# Mutations in a minibinder designed against a family I36 peptidase inhibitor

The target is a peptidase inhibitor of family I36 from Streptosporangiales, or possibly one domain of it.

Target sequence: MRIGRLAAYATASLIAGASVFWAAPAQAAWESCPSGYGCFYRLHYGNNSSGHFQFAGDNGNWNVYGVTGEDSSAYDNGTSSLYLNIYDYNGHAKYCMTRTHKLGWVGNMGGSNFWSTSRNTTCNVDGL

Starting binder sequence: SSEALLLALDRAVNIIKEIVEDGKISYEEALERIDKIPLPPEFKEKLKEALELLHNAGNNTDKKKEAHEILESLFQYAEQQQ

In silico complex, binder last:
């Protein structure tokens, strides 16, 4: 038997039809982002040492979960062709991700996210 | 530990942000602050390489991409040190 340590940590509560899930500390880096989710990390380059939050659906107000401005890096691990659009807490476009896009550095200004057929801005942010 | 190394790398990225995004510190001050972080010498060397690329990039997207690749590789390596 290989492992006897306690298995998992909880991060955030589920919401019907759109969900915020915790990431287990043993799933480091970008791999902690489950398929079908947009993930937002409190540290840069997917560093999960201070955790992340994640949404499978739209979230028009990150304040509801206390995560406004806690996005230092982000990963679109979605399963669709929709853009993942992030806006700040004043409704201004901040960044956009396409499927598989990893942004190592996004500036801690996020306040909402929407999956859309239209991008809110250029999705070419190279993590700077 | 791996967690300590990852947190130290994140501190270094925040120093780089302070010069690149808002010019709050000089290039020389950024180098000094990176040197003071408890990181292996080879990590500091790569962090300074990324800093130089970003400091000199202006609108050069190739230099920005190169810097991001360096930084991401450091985090990936640190993740694997568990």
């Amino acid at each position: 038997m290989r492992i006897g340590r306690l298995a998992a940590y909880a991060t955030a509560s589920l919401i019907a039809g759109a969900s915020v899930f915790w990431a287990a500390p043993a799933q480091a880096a970008w791999e902690s982002c489950p398929s079908g989710y947009g993930c937002f990390y409190r540290l840069h380059y997917g560093n999960n040492s201070s955790g992340h939050f994640q949404f499978a659906g739209d979230n028009g107000n990150w304040n509801v979960y206390g995560v406004t401005g806690e996005d230092s890096s982000a990963y679109d691990n979605g399963t669709s062709s929709l853009y993942l659009n992030i806006y700040d807490y004043n409704g201004h476009a901040k960044y956009c991700m396409t499927r598989t896009h990893k942004l190592g550095w996004v500036g801690n200004m996020g306040g909402s996210n929407f999956w859309s057929t239209s991008r809110n801005t250029t999705c070419n942010v190279d993590g700077l | 530990s791996s967690e300590a190394l990852l947190l130290a790398l994140d501190r270094a990225v925040n120093i780089i942000k302070e010069i690149v995004e808002d010019g709050k510190i000089s290039y020389e001050e950024a180098l000094e602050r990176i040197d003071k972080i408890p990181l292996p010498p080879e990590f500091k060397e790569k962090l300074k390489e990324a800093l130089e690329l970003l400091h000199n990039a202006g609108n050069n997207t190739d230099k920005k991409k190169e810097a991001h690749e360096i930084l991401e590789s450091l985090f990936q390596y640190a993740e694997q040190q568990q």

All structures and outcomes described here are computed predictions that have not been verified by measurement.

## L54G and T61E

The L54G/T61E variant is predicted to bind far worse than the starting design, which is the initial reference. Binder L54, in helix 3, rests against target L128, while binder T61, in helix 4, has no stable partner. The candidate cannot be placed reliably on the target. Glycine may both remove packing and loosen the helix, although its effect cannot be separated from that of T61E.

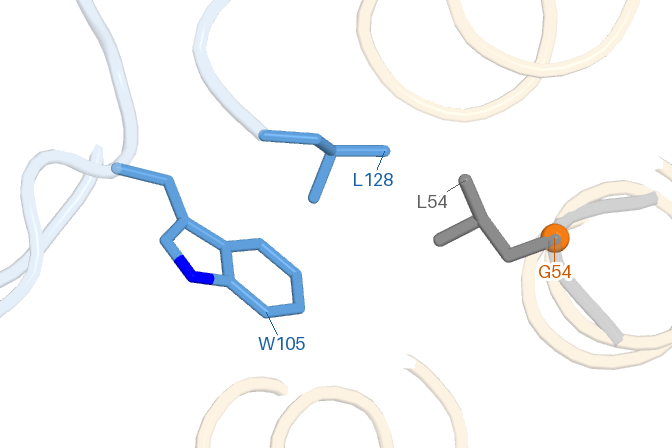
L54G is overlaid on the reference pose, with the old side chain in gray, the new residue in orange and target W105 and L128 in blue. Dashes in these pictures mark polar contacts in a single prediction; only those that persist from model to model count as bonds in the text.

## E3N, V13T and K64R

This variant probably binds far worse, according to the prediction. In helix 1 of the reference, E3 grazes target S49 and V13 packs against target H44 and W105; in helix 4, K64 meets target L128. No dependable binding geometry emerges. One possible cost is that threonine puts a hydroxyl where valine offers the target's rings a nonpolar surface.

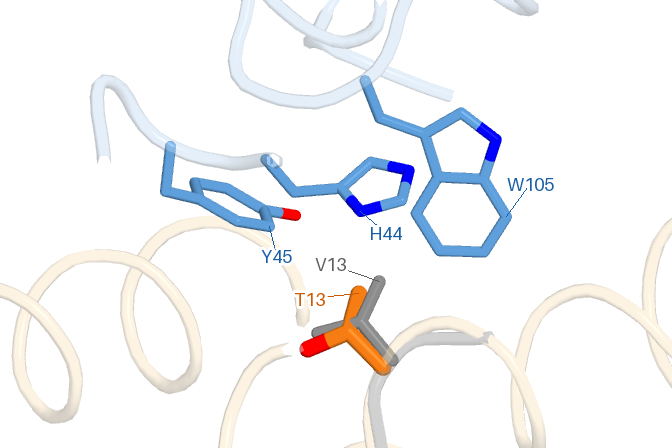
V13T is overlaid on the reference pose beside target H44, Y45 and W105.

## E3L and L54E

The E3L/L54E pair is expected to leave the binder much less able to bind. Binder E3 is peripheral, whereas L54E puts a charge in place of the side chain touching target L128. A carboxylate is a poor partner for leucine, which could explain the result, but the new contacts are too uncertain to describe.

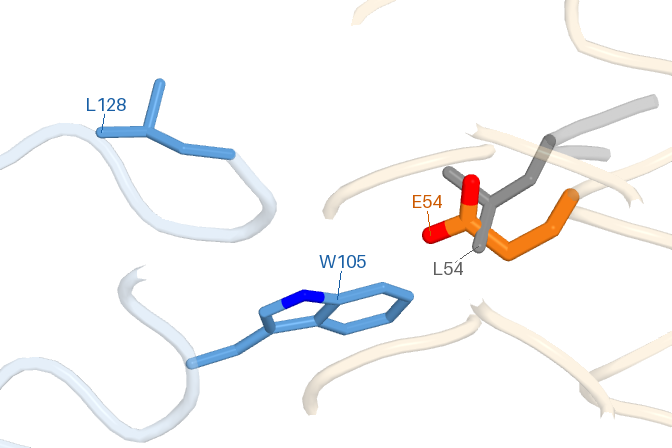
L54E is shown with target W105 and L128.

## E3L, L71G and F75Y

This candidate is predicted to bind far worse. In helix 4 of the reference, L71 and F75 both lie against target Y45, and F75 also meets target N47. The candidate has no reliable placement. Removing the leucine side chain plausibly uncovers the target tyrosine and weakens the helix, though the other mutations may contribute.

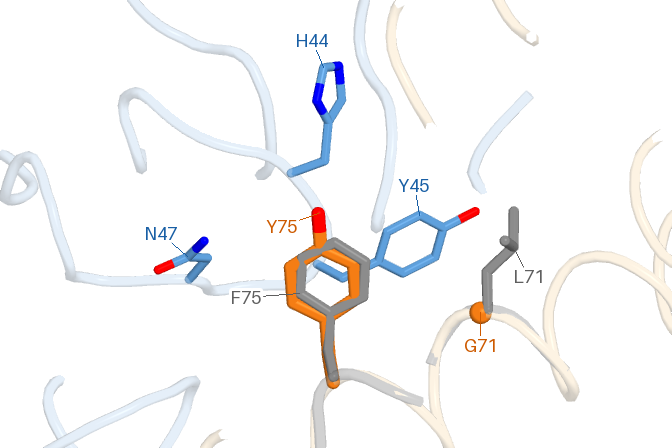
F75Y and L71G are overlaid on the reference pose near target H44, Y45 and N47.

## H68K and F75Y

As modelled, the H68K/F75Y variant probably binds far worse. Binder H68, in helix 4, hydrogen bonds to target Y45 and the backbone of G127, and lies against target W105, D126 and L128. A flexible lysine is unlikely to reproduce this combination of ring packing and directed bonds. The mutated complex is uncertain, however, and F75Y may share the blame.

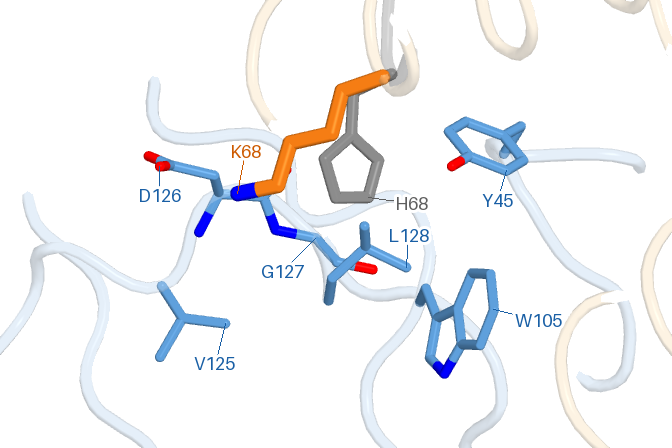
H68K is overlaid on the reference pose with target Y45, W105 and V125 through L128.

## L6I and V13T

These helix 1 mutations are expected to leave the binder much less able to bind. In the reference, L6 touches target N47 and hydrogen bonds to it through the backbone, while V13 meets target H44 and W105. The candidate finds no convincing orientation. The recurrence of V13T suggests, without proving, that polarity is unwelcome at binder position 13.

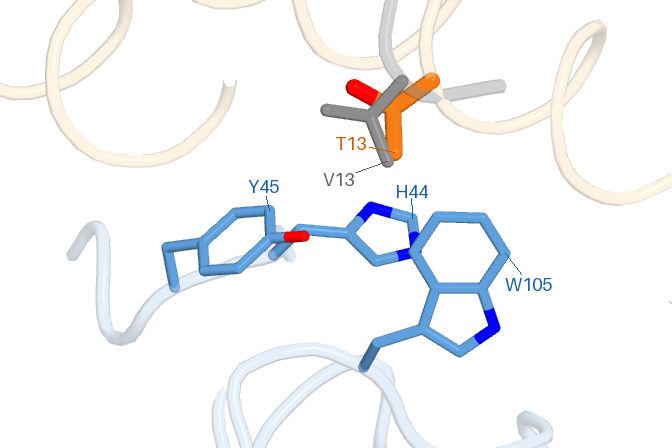
V13T is shown with target H44, Y45 and W105.

## K17R and Q76I

The K17R/Q76I variant is predicted to bind better and becomes the reference. In helix 1, arginine keeps lysine's contact with target W105 and also reaches target G107, perhaps because its flat guanidinium group offers a broader surface. Binder position 76, in helix 4, has no lasting contact before or after.

The binder also shifts: its F75 gains target H44, and its E79 hydrogen bonds to target N47. Binder L6 loses its backbone bond to target N47, while binder L7 and H68 part from target S49 and D126, respectively. Neither mutation can be credited alone.

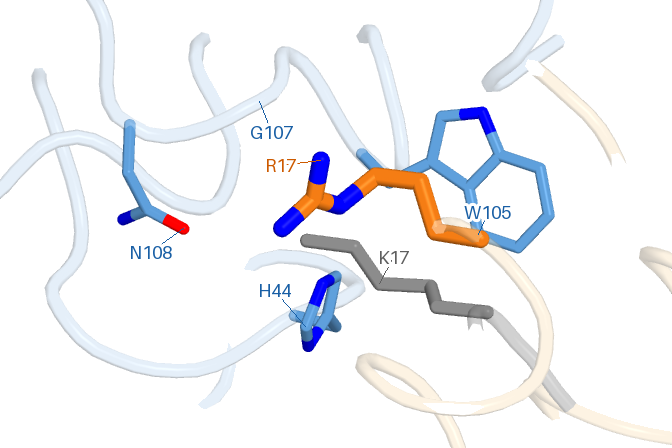
K17R is shown with target H44, W105, G107 and N108.

## S2A, L54F and E66Q

This variant probably binds better, by the computed result, and all three mutations are carried forward. Binder L54 now faces target W105, and phenylalanine keeps that contact with a larger, aromatic surface that may suit the indole. Binder V20 also gains target W105, and binder E72 gains target L128. Positions 2 and 66, in helices 1 and 4, stay off the interface but could act indirectly.

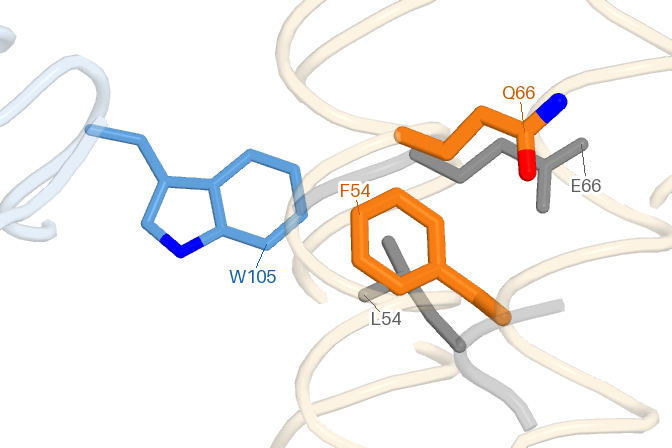
L54F and E66Q are shown with target W105.

## R17W, E69K and E79W

These mutations are expected to leave the binder much less able to bind. In a shifted pose, binder W17 retains target W105 but exchanges G107 for L128. In helix 4, K69 loses a marginal contact with target L128, and W79 lies against target A28, A29 and N47 without glutamate's hydrogen bond. Binder E21 also loses its bond to target W105, although binder L6 regains its backbone bond. The added bulk apparently cannot compensate for the rearrangement.

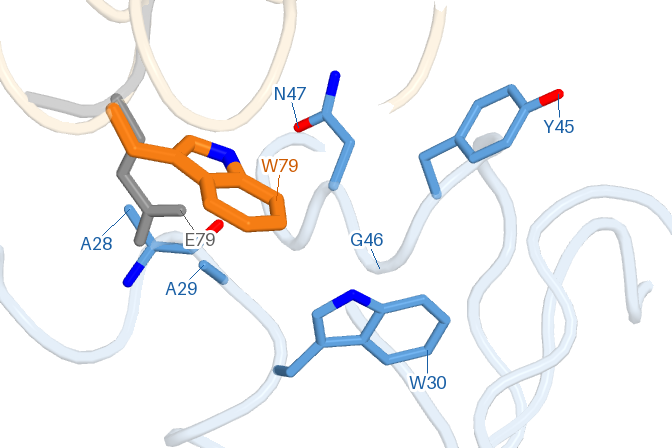
E79W is shown near target A28, A29 and N47, with the earlier binder overlaid on the new pose.

## L6I, N14D and S73Q

This candidate is predicted to bind better and becomes the reference. In helix 1, I6 only brushes target L43, N47 and S49, and D14 touches target H44 as asparagine does. Position 73, in helix 4, remains without a stable partner. Binder L7 gains packing against target L43, while binder E72 loses target L128. These small contact changes do not clearly explain the gain.

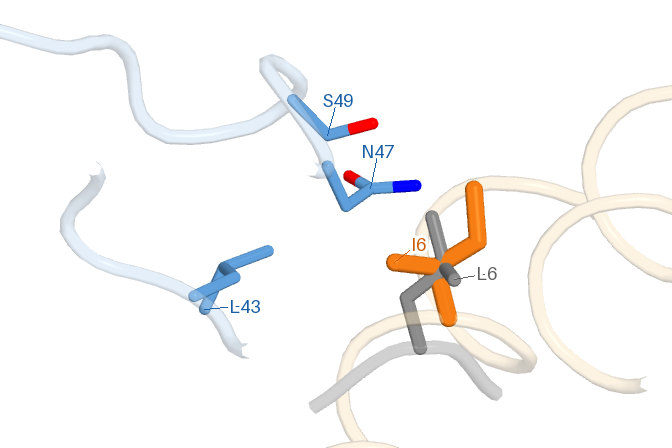
L6I is shown with target L43, N47 and S49.

## L7I, V13S and F75Y

The prediction is that this variant probably binds far worse. Binder I7 no longer holds target L43, and the smaller S13 keeps target W105 but loses H44. Binder Y75 retains phenylalanine's partners. As the pose moves, binder D10 loses its bond to the target H44 side chain, D14 leaves that histidine, and E21 loses its bond to target W105. A loosened grip by helix 1 is a likely cause.

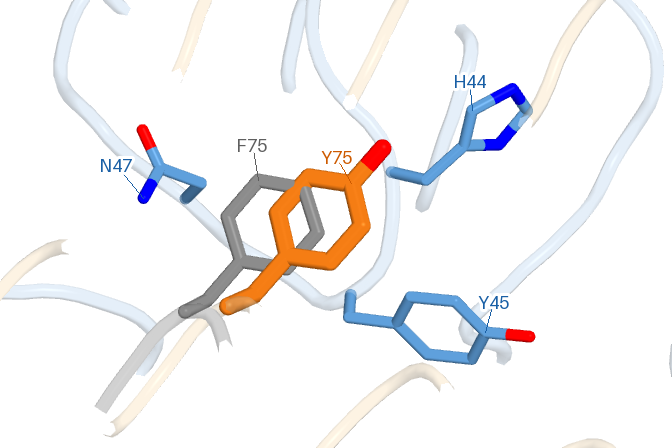
F75Y is shown with target H44, Y45 and N47.

## K36E and E79K

The two charge reversals are expected to leave the binder much less able to bind. Position 36, in helix 2, has no steady contact in either form. Binder K79 gives up glutamate's hydrogen bonds to target N47 and S49, instead touching target Q27 and forming a salt bridge with target E31. The new ion pair may be a poor exchange, though K36E could also affect the binder's fold.

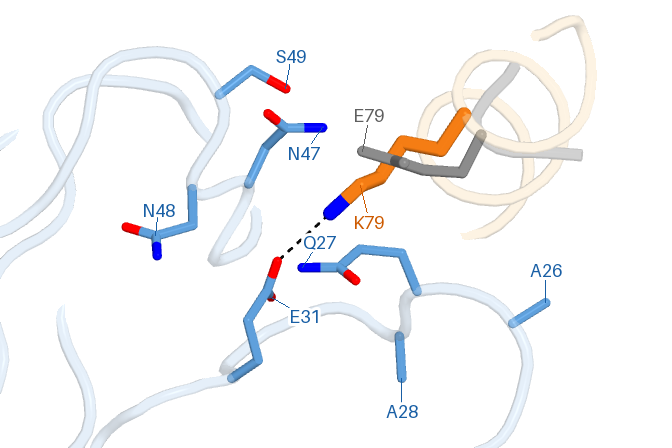
E79K is shown with target Q27, E31, N47 and S49.

## D10Y, L71F and F75N

This variant is predicted to bind far worse. Binder D10, in helix 1, fits against target L43 and H44, hydrogen bonding to the histidine's backbone and side chain, while binder L71 and F75 cover target Y45. No trustworthy complex results. Tyrosine may be too large for position 10, and the other mutations reshape the nonpolar face of helix 4.

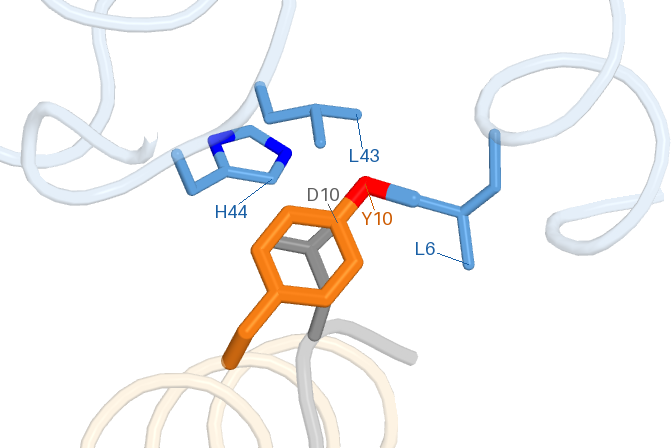
D10Y is shown with target L43 and H44.

## I16L, R17S and F54V

As computed, this candidate probably binds far worse. All three original binder residues touch target W105, from helices 1 and 3. The new placement is unresolved, but shortening two side chains and changing the branching of the third plausibly dismantles the pocket around the tryptophan.

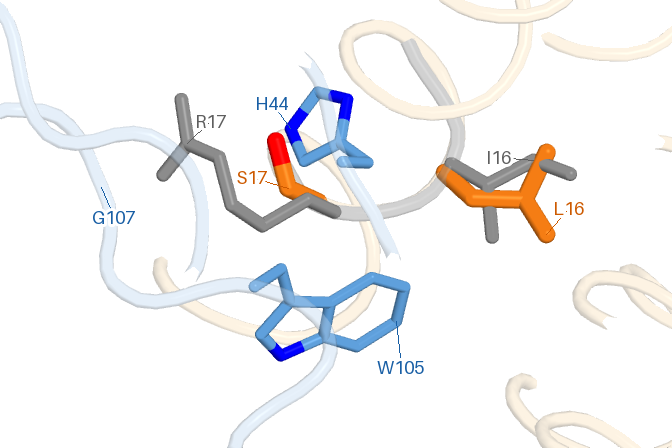
R17S and I16L are overlaid on the reference pose with target H44, W105 and G107.

## I6Y, D10F and E72M

These mutations are expected to leave the binder much less able to bind. The pose shifts, bringing binder Y6 against target A28 and A29, and binder F10 against target A29 and N47, without aspartate's bonds to H44. In helix 4, M72 still touches target Y45 but lacks glutamate's hydrogen bond to target W30. Binder L7, D14 and I16 also lose packing. Extra hydrophobic surface seems a poor substitute for these polar anchors.

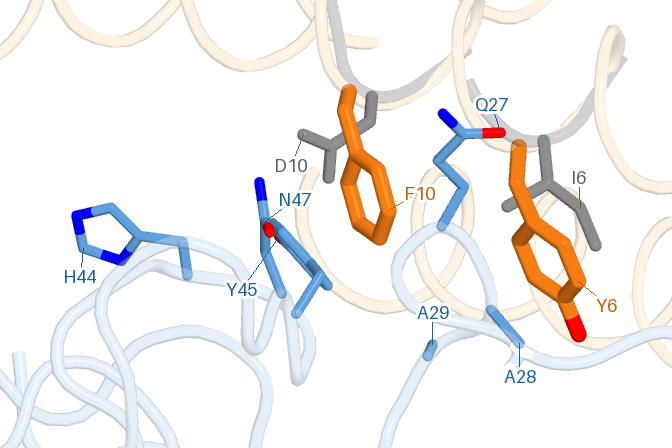
D10F and I6Y are shown near target A28, A29, H44 and N47, with the earlier binder overlaid on the new pose.

## D10E, R17N and E21K

This helix 1 variant is predicted to bind far worse. In the reference, D10 bonds to target H44, R17 covers target W105 and G107, and E21 bonds to W105 near the like charge of target D126. Lysine could relieve that repulsion, yet no reliable pose is found. The longer E10 and shorter N17 may both miss their former partners.

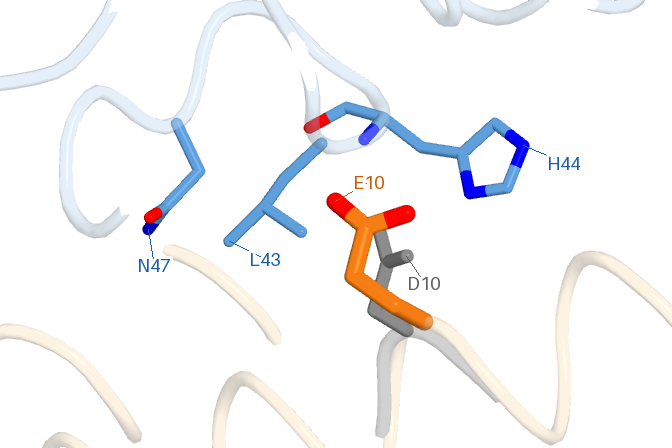
D10E is overlaid on the reference pose beside target L43, H44 and N47.

## E21D, F54N and E79F

As modelled, this variant probably binds far worse. Binder E21 and F54 both engage target W105, and binder E79 bonds to target N47 and S49. The candidate's own contacts cannot be assigned with confidence. Likely costs are a polar asparagine where an aromatic ring meets the tryptophan, and a phenylalanine unable to supply hydrogen bonds at position 79.

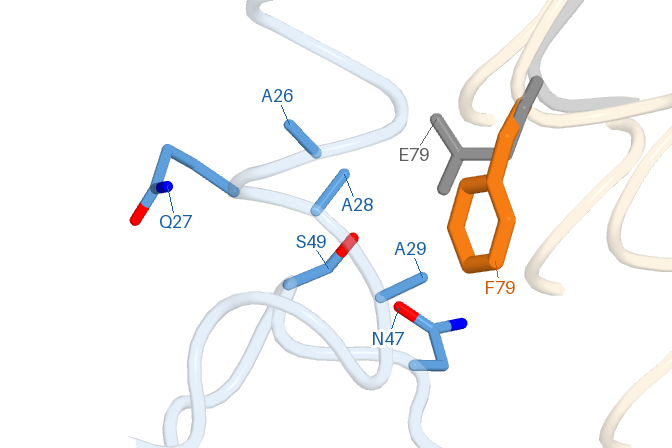
E79F is shown with target A28, A29, N47 and S49.

## V13N, T61Y and E79S

These mutations are expected to leave the binder much less able to bind. Binder N13 keeps target H44 and hydrogen bonds to target W105, and binder Y61 reaches target D126. However, the short S79 only grazes target N47, binder D10 and D14 lose packing against target H44, and binder E21 loses its bond to target W105. The new contacts apparently cannot replace valine's nonpolar fit and glutamate's reach.

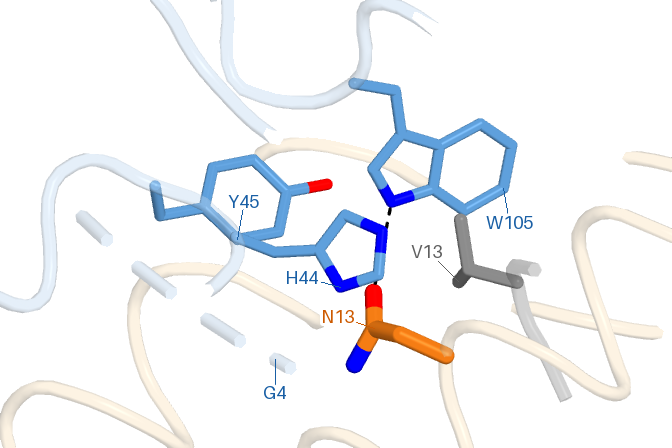
V13N is shown with target H44, Y45 and W105.

## D10N and E21D

The D10N/E21D variant is predicted to bind about as well, and the reference is retained. Binder N10 keeps target L43 and the bond to the H44 backbone, while binder D14 gains a bond to that histidine, perhaps replacing the one lost. The shorter D21 scarcely reaches target W105 but is no longer close to the like charge of target D126. These gains and losses may cancel.

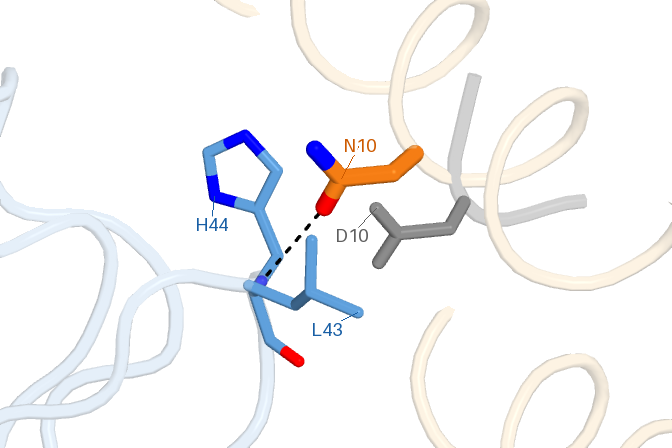
D10N is shown with target L43 and H44.

## The resulting design and what the target favors

The best design carries S2A, L6I, N14D, K17R, L54F, E66Q, S73Q and Q76I, and is predicted to bind far better than the starting design.

Final binder sequence: SAEALILALDRAVDIIREIVEDGKISYEEALERIDKIPLPPEFKEKLKEALELFHNAGNNTDKKKQAHEILEQLFIYAEQQQ

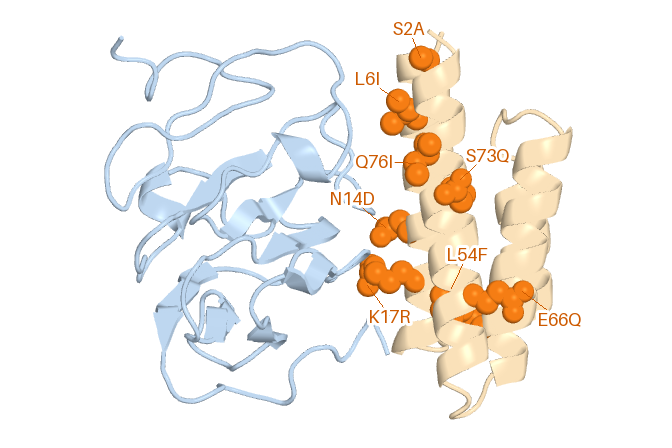
The final complex is shown with the target in pale blue, the binder in pale orange and side chains that differ from the start as orange spheres.

The predictions favor a binder that surrounds the target's loop residues H44, Y45 and W105, although every candidate combines mutations, so individual preferences are inferred. Target W105 is best served by nonpolar binder residues V13, I16 and V20, an aromatic F54 and a long R17. Target Y45 is covered by the hydrogen-bonding ring of binder H68 and the hydrophobic L71 and F75.

The favored polar anchors are a compact aspartate at binder position 10 for target H44, a glutamate at 72 for target W30, and another at 79 for target N47 and S49. Asparagine at 10 and aspartate at 21 are tolerated together, so the bond from binder E21 appears dispensable in that setting.

The predictions disfavor candidates with polar residues at binder position 13, bulky rings at 10, small or polar residues at 54, or replacements for H68, L71, F75 or E79. New contacts at the rim are not expected to improve binding when they come at the expense of this central packing and its polar anchors.